User: Which surface of the target does this nanobody cover?

The target, a DUF4375 domain-containing protein from Flavobacterium: MEYVLEKIIEAIDAAKPNLPSKEILSTIAFKWNNNELTTWDGGFDLNEKKREKIVHLLAPNFIKKDSNYLEILRFLLSQEIENCCEGEFCTTTLRNCYDYLANYKNLEDVLLLLSANDDTSFDANSALFKDRLFYNGYTNVIKYIKSQKNIDKEIIERFEYYGNYFGYNAE

The starting nanobody: EVQLVESGGGVVQPGGSLRLSCVASRIILKYSTTAWYRQTPGNQRDWLATIFGEDVQTYADSVKGRFTVSRDNAKNTVYLQMNSLRPEDTALYYCRDSSGSYWGQGTLVTVSS

The predicted pose of the binder on its target:
Amino acid sequence: MEYVLEKIIEAIDAAKPNLPSKEILSTIAFKWNNNELTTWDGGFDLNEKKREKIVHLLAPNFIKKDSNYLEILRFLLSQEIENCCEGEFCTTTLRNCYDYLANYKNLEDVLLLLSANDDTSFDANSALFKDRLFYNGYTNVIKYIKSQKNIDKEIIERFEYYGNYFGYNAE
Amino acid sequence: EVQLVESGGGVVQPGGSLRLSCVASRIILKYSTTAWYRQTPGNQRDWLATIFGEDVQTYADSVKGRFTVSRDNAKNTVYLQMNSLRPEDTALYYCRDSSGSYWGQGTLVTVSS
Repeated sequence: MEYVLEKIIEAIDAAKPNLPSKEILSTIAFKWNNNELTTWDGGFDLNEKKREKIVHLLAPNFIKKDSNYLEILRFLLSQEIENCCEGEFCTTTLRNCYDYLANYKNLEDVLLLLSANDDTSFDANSALFKDRLFYNGYTNVIKYIKSQKNIDKEIIERFEYYGNYFGYNAE
Repeated sequence: EVQLVESGGGVVQPGGSLRLSCVASRIILKYSTTAWYRQTPGNQRDWLATIFGEDVQTYADSVKGRFTVSRDNAKNTVYLQMNSLRPEDTALYYCRDSSGSYWGQGTLVTVSS
């Protein structure tokens, strides 16, 4: 089902602070077109351009850190991360969503932000600023990460590596 | 330590069904996606399906209608139900989670007559 962009925005606004219906979200979620013609051409995310337009239209709400738009921002970032993982390049949309979410300064988002930096592509790793991971302070971030049930030791090591790189762990 | 463990693969006749499981040993993945991929020798991994939460799914056209991805957050498990299997579905199947991307060892599916 294809929805006009205006209808998607209306559904987001009507559902906030919750996510809209799965039917709406599915029309803007990551969907990869495996290129069956050749393996060297790769594929592309069929819904990336629609997400780009949505992020642009919602940007004023993200910039003012409106808490009612936090859930849709987390969804949009998660879909851009998946696209970057498969497409191996950092879009402007990924960068914008990453920076918007980081500016909300919620500790629970640091794992999603780390994923955008480290687990997607070399291009994203080069383009995204890792100081954003520590907006809540190095000690607070490390304490939060270590408190997570079944946290992978490698994740703790990644945050500690970045903290050492910026000199935060000496303070 | 392996963060994701795939299971449920095996040998099945064409037209058969299998259900694959992907058990995550990391934190609850409220805002992440889990995706299924498959790979044959000498080829790149092909994306098959992605699920966000428990009910926002997307599918590759090659498997839409035959494969269903689902998620049980209480069990920290993602499933891939594969129906109407064909010989070209023979592959090593992997799951991946967007919030901390590890590739597991995969689970082998062989569809042979």

Advisor: It covers a largely helical face and its adjoining loops, where hydrophobic patches lie among charged side chains. Numbering sequentially along each chain, binder CDR1 meets target E71, R74 and I151, CDR2 lies against the K22 to K31 stretch and F75, and CDR3 reaches an acidic area around E82. The framework also takes part, with binder W47 resting on target F30, K31 and W32. All structures here are predicted, and the binding outcomes are computed from them rather than measured.

User: The first trial is G100->R in CDR3, where the glycine only grazes target D119. Is it tolerated without loss of affinity?

Advisor: Yes, and predicted affinity even improves, so R100 enters the working design. The arginine also just grazes D119, while binder Y31 and R96 stop packing against target E71 and C85, respectively. A positive charge may suit this acidic neighborhood, but the direct contacts don't explain the gain.

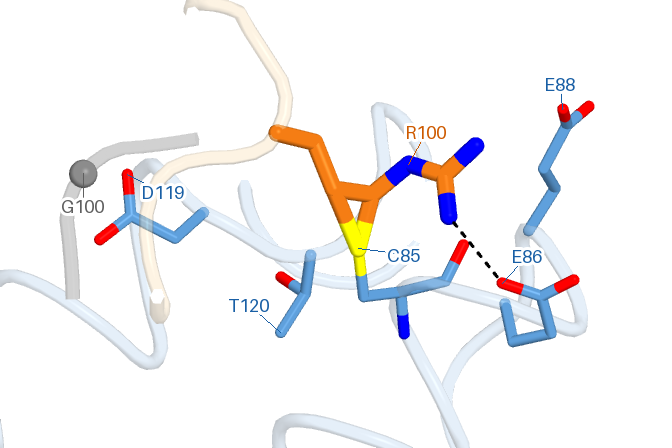
G100->R with the old binder laid onto the new pose, showing the old residue in gray, the new in orange, and target C85, E86, E88, D119 and T120 in blue. The close-ups each come from a single predicted structure, whose polar contacts are dashed; the text goes by what most predictions agree on, which may be fewer bonds.

User: Next door, binder S99 also brushes target D119. Would S99->G be a step backward?

Advisor: No, the prediction is more like standing still, and the working design keeps S99. Glycine makes the same faint contact, which suggests the serine hydroxyl contributes little.

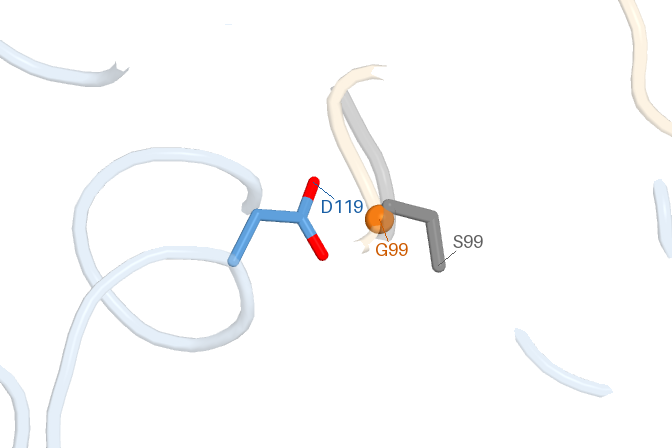
S99->G beside target D119.

User: Y31 in CDR1 hydrogen-bonds to target E71 and lies against R74. Is binding better after Y31->D, or not?

Advisor: It's predicted to be far worse, so Y31 stays. The aspartate finds no steady contact. Binder F52 also loses its packing with target S78, and binder R96 its salt bridge to target E86, although new contacts form with target N150 and S115. Aspartate is probably too short to replace the ring, and it brings a negative charge toward E71.

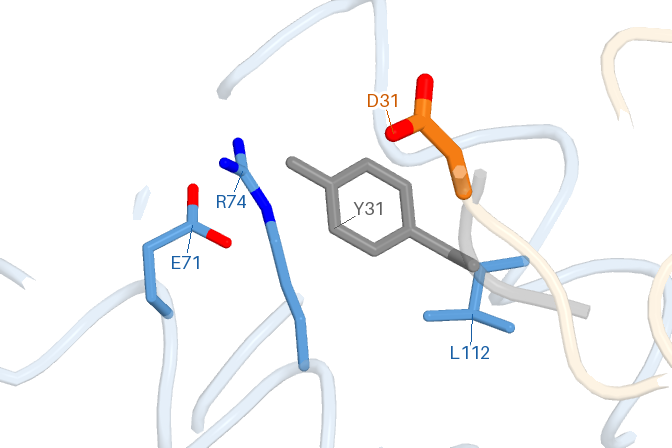
Y31->D with target E71, R74 and L112.

User: R26 in CDR1 makes only slight contact with target D152. Does R26->Y weaken or strengthen the grip?

Advisor: Neither. The modelled grip is essentially unchanged, and the mutation is not kept. Tyrosine skims target N150, binder S101 gains a hydrogen bond to the backbone of target D119, and binder T33 stops packing against target E82. Neither side chain at 26 seems engaged enough to matter much.

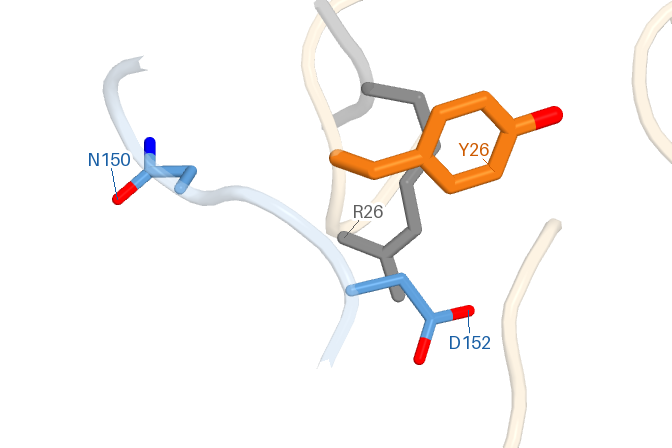
R26->Y near target N150 and D152.

User: F52 in CDR2 nestles against target F75 and S78. If F52->Y went in, would the complex be more or less stable?

Advisor: Less stable, by prediction, so F52 remains. Tyrosine keeps both packing partners, but binder Y31 loses its hydrogen bond to target E71, while binder S98 gains a backbone hydrogen bond to target S115. The added hydroxyl may be hard to accommodate here without disturbing the neighboring CDR1 contact.

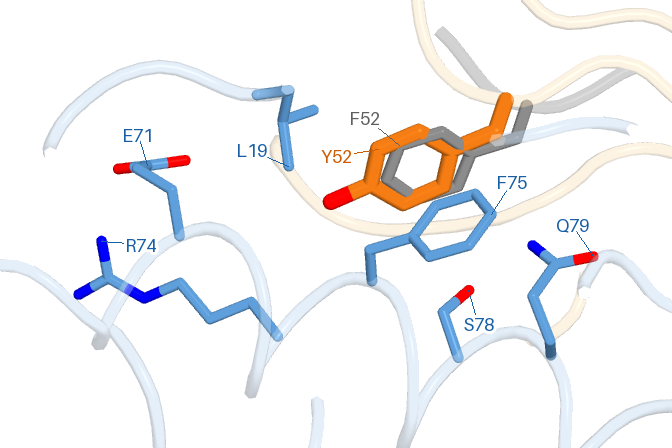
F52->Y among target L19, E71, R74, F75, S78 and Q79.

User: S98 in CDR3 lightly touches target E82, S115 and D119. Is S98->D tolerated without loss of affinity?

Advisor: No, predicted affinity falls sharply, and S98 stays. The variant cannot be placed on the target with confidence, so its contacts are unknown. Repulsion is a likely cause, since the new carboxylate would sit near both E82 and D119.

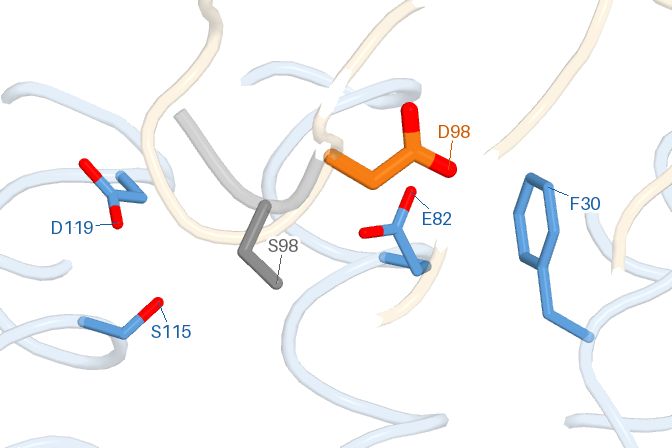
S98->D laid onto the earlier design's pose, with target F30, E82, S115 and D119.

User: Q57 in CDR2 hydrogen-bonds through its backbone to target S26. Is binding better after Q57->T, or not?

Advisor: Better, the prediction says, and T57 joins R100 in the working design. The backbone bond to S26 persists, so the contacts offer no explanation. Possibly a shorter side chain sits more comfortably on this stretch of the binder.

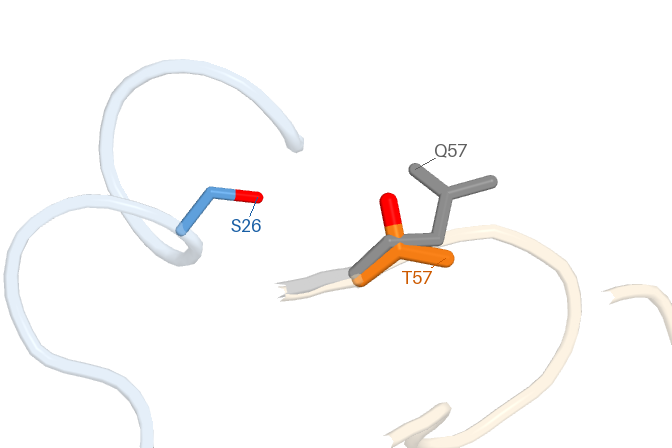
Q57->T beside target S26.

User: This trial pairs Y31->S with Y102->L. Binder Y31 now hydrogen-bonds to target E71 and R74 and packs against both and L112, while Y102 in CDR3 just reaches target E154. Would the pair be a step backward?

Advisor: Yes, computed binding worsens, and both tyrosines stay. S31 only brushes target R74, S78 and L112, and L102 has no lasting contact. Losing the ring and hydrogen bonds at 31 is the likelier cause, though this trial cannot separate the two mutations.

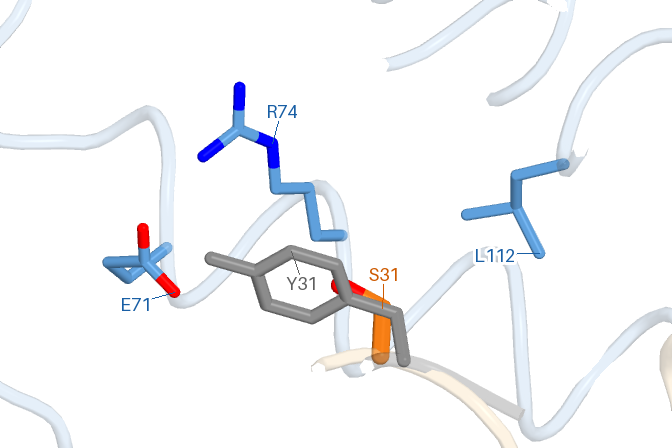
Y31->S with target E71, R74 and L112.

User: Now take R26->L with T50->Q. In the working design, R26 packs against target D152 and forms a salt bridge with it, and T50 in CDR2 rests on target F30. Does the pair weaken or strengthen the grip?

Advisor: It strengthens the predicted grip, and both mutations are carried forward. L26 lies against target N150 and D152. Q50 keeps the F30 packing and adds hydrogen bonds to the F30 backbone and target Q79. Binder S98 also gains a hydrogen bond to target E82, while binder R96 loses its salt bridge to target E86. Glutamine's longer reach plausibly helps by linking two parts of the target, but the credit belongs to the pair.

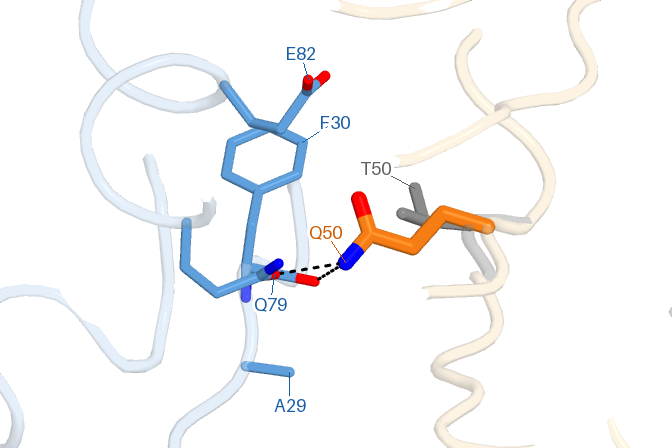
T50->Q with target A29, F30, Q79 and E82.

User: Binder Y31 still hydrogen-bonds to target E71 and R74, and binder S98 now bonds to target E82 and, through its backbone, S115. With Y31->E and S98->D together, would the complex be more or less stable?

Advisor: Far less stable in the prediction, so neither is adopted. No reliable pose emerges from which to read contacts. Each mutation would put a negative charge near a target glutamate, and repulsion fits the earlier aspartate results at both positions.

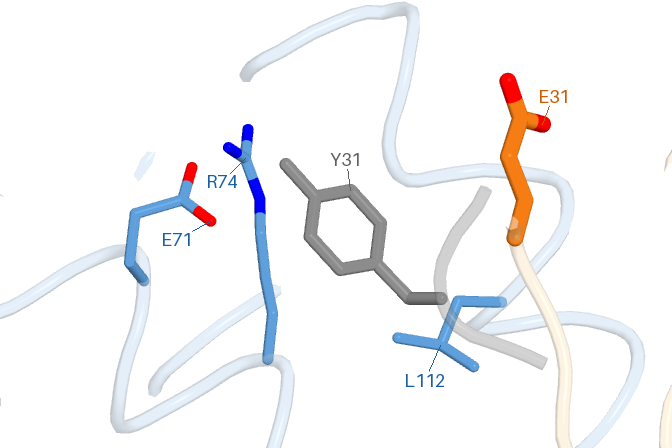
Y31->E laid onto the earlier design's pose, with target E71, R74 and L112.

User: Binder L26 sits against target N150 and D152, and Y59 in CDR2 grazes target K31. Are L26->K and Y59->D tolerated together without loss of affinity?

Advisor: Yes, with predicted affinity about unchanged, and the working design stays as it is. K26 touches target N150, I151 and D152 only lightly, and D59 still grazes K31. Both new charges lie near opposite ones, yet neither forms a salt bridge, which may be why nothing is gained.

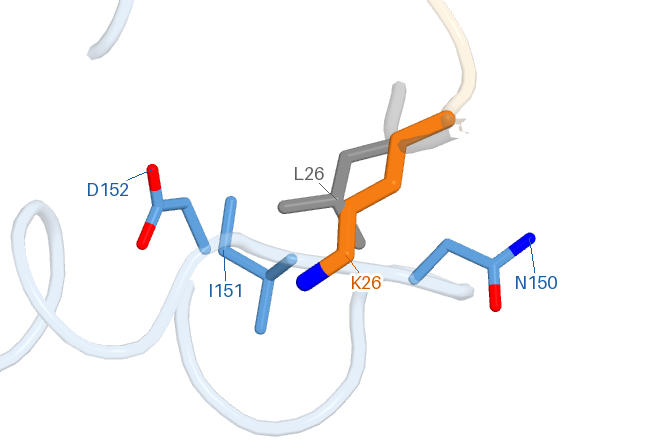
L26->K near target N150, I151 and D152.

User: L29 in CDR1 leans on target L111. Would L29->F be a step backward?

Advisor: No, modelled binding holds about level, and L29 is retained. The phenylalanine makes no steady target contact, so the packing with L111 appears dispensable.

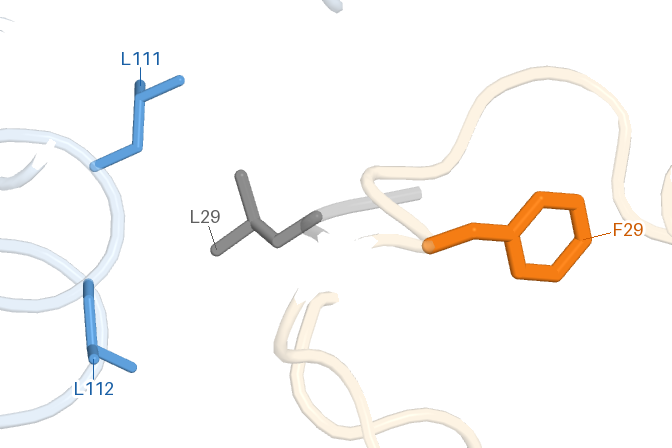
L29->F near target L111 and L112.

User: D55 in CDR2 lies against target K22. Is binding better after D55->K, or not?

Advisor: It's predicted to be worse, so D55 stays. The lysine still packs against K22, but now two positive charges meet. The aspartate probably offers a favorable attraction even without a defined salt bridge.

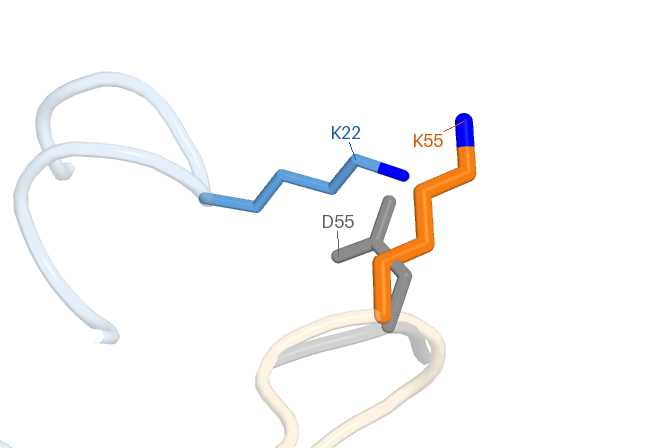
D55->K beside target K22.

User: Binder S98 packs against target E82, hydrogen-bonds to it, and has a backbone bond to target S115. Does S98->G weaken or strengthen the grip?

Advisor: Neither. The computed grip is much the same, and the working design keeps serine. Glycine makes only glancing contact with target I81, E82, S115 and D119. The serine's bonds therefore seem optional, and the earlier trouble with aspartate probably comes from its added charge or bulk.

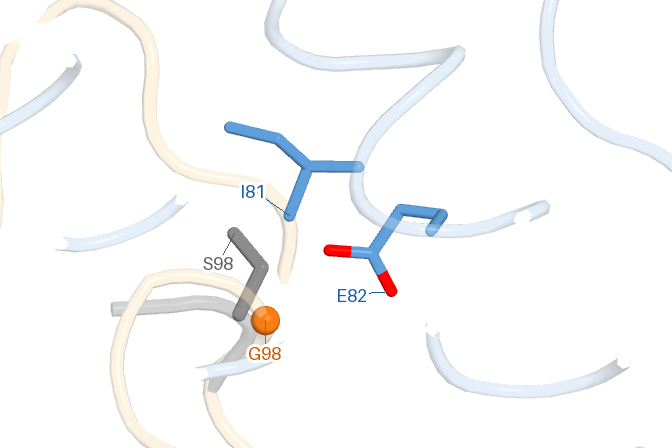
S98->G with target I81 and E82.

User: Binder T57 holds its backbone hydrogen bond to target S26. If T57->S went in, would the complex be more or less stable?

Advisor: It is expected to be about equally stable, so T57 stays. Serine preserves the backbone bond. Threonine's methyl group seems unnecessary, consistent with a preference for a small polar residue over the longer glutamine.

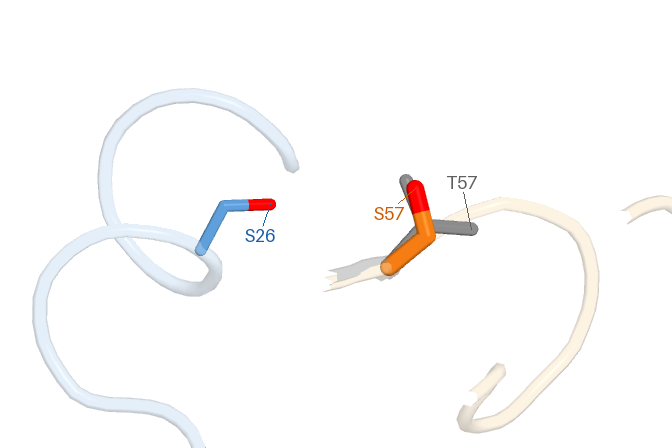
T57->S beside target S26.

User: Which design comes out best overall?

Advisor: The one carrying R26->L, T50->Q, Q57->T and G100->R: EVQLVESGGGVVQPGGSLRLSCVASLIILKYSTTAWYRQTPGNQRDWLAQIFGEDVTTYADSVKGRFTVSRDNAKNTVYLQMNSLRPEDTALYYCRDSSRSYWGQGTLVTVSS

It is predicted to bind far better than the starting nanobody, with a confidently modelled interface. In this complex, binder R100 forms a salt bridge with target D152, a contact absent when the arginine first goes in.

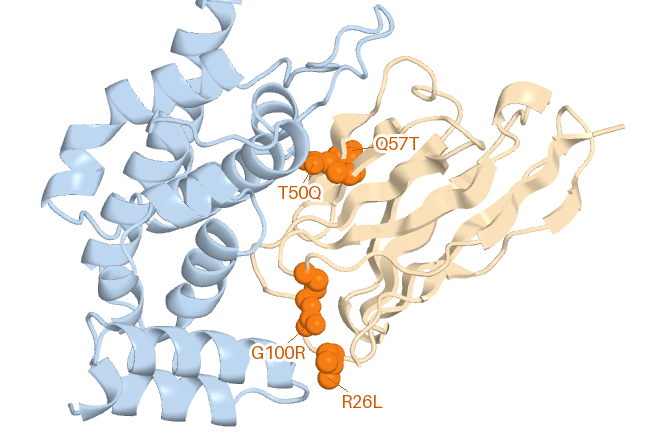
The whole final complex, with the target in pale blue, the binder in pale orange and the side chains that differ from the start as orange spheres.

User: What does this target want from a binder?

Advisor: The predictions favor two aromatic residues against the target's E71 to S78 helical stretch. One is tyrosine at binder position 31, hydrogen-bonding to target E71 and R74. The other is phenylalanine at 52, against target F75, where even an added hydroxyl is unfavorable.

In CDR2, they also favor aspartate over lysine at 55, beside target K22, and a small polar residue at 57. Glutamine at 50 links target F30 and Q79, though its benefit is seen only together with leucine at 26. In CDR3, they favor a small, uncharged residue at 98 and arginine over glycine at 100. Binder Y37, W47, T58 and D61 contact the target in both the starting and final complexes, but no trial tests them.

Binder positions 26, 29, 59 and 99 tolerate the substitutions tried. What the predictions disfavor most is an acidic side chain at 31 or 98, facing the target's own E71, E82 and D119.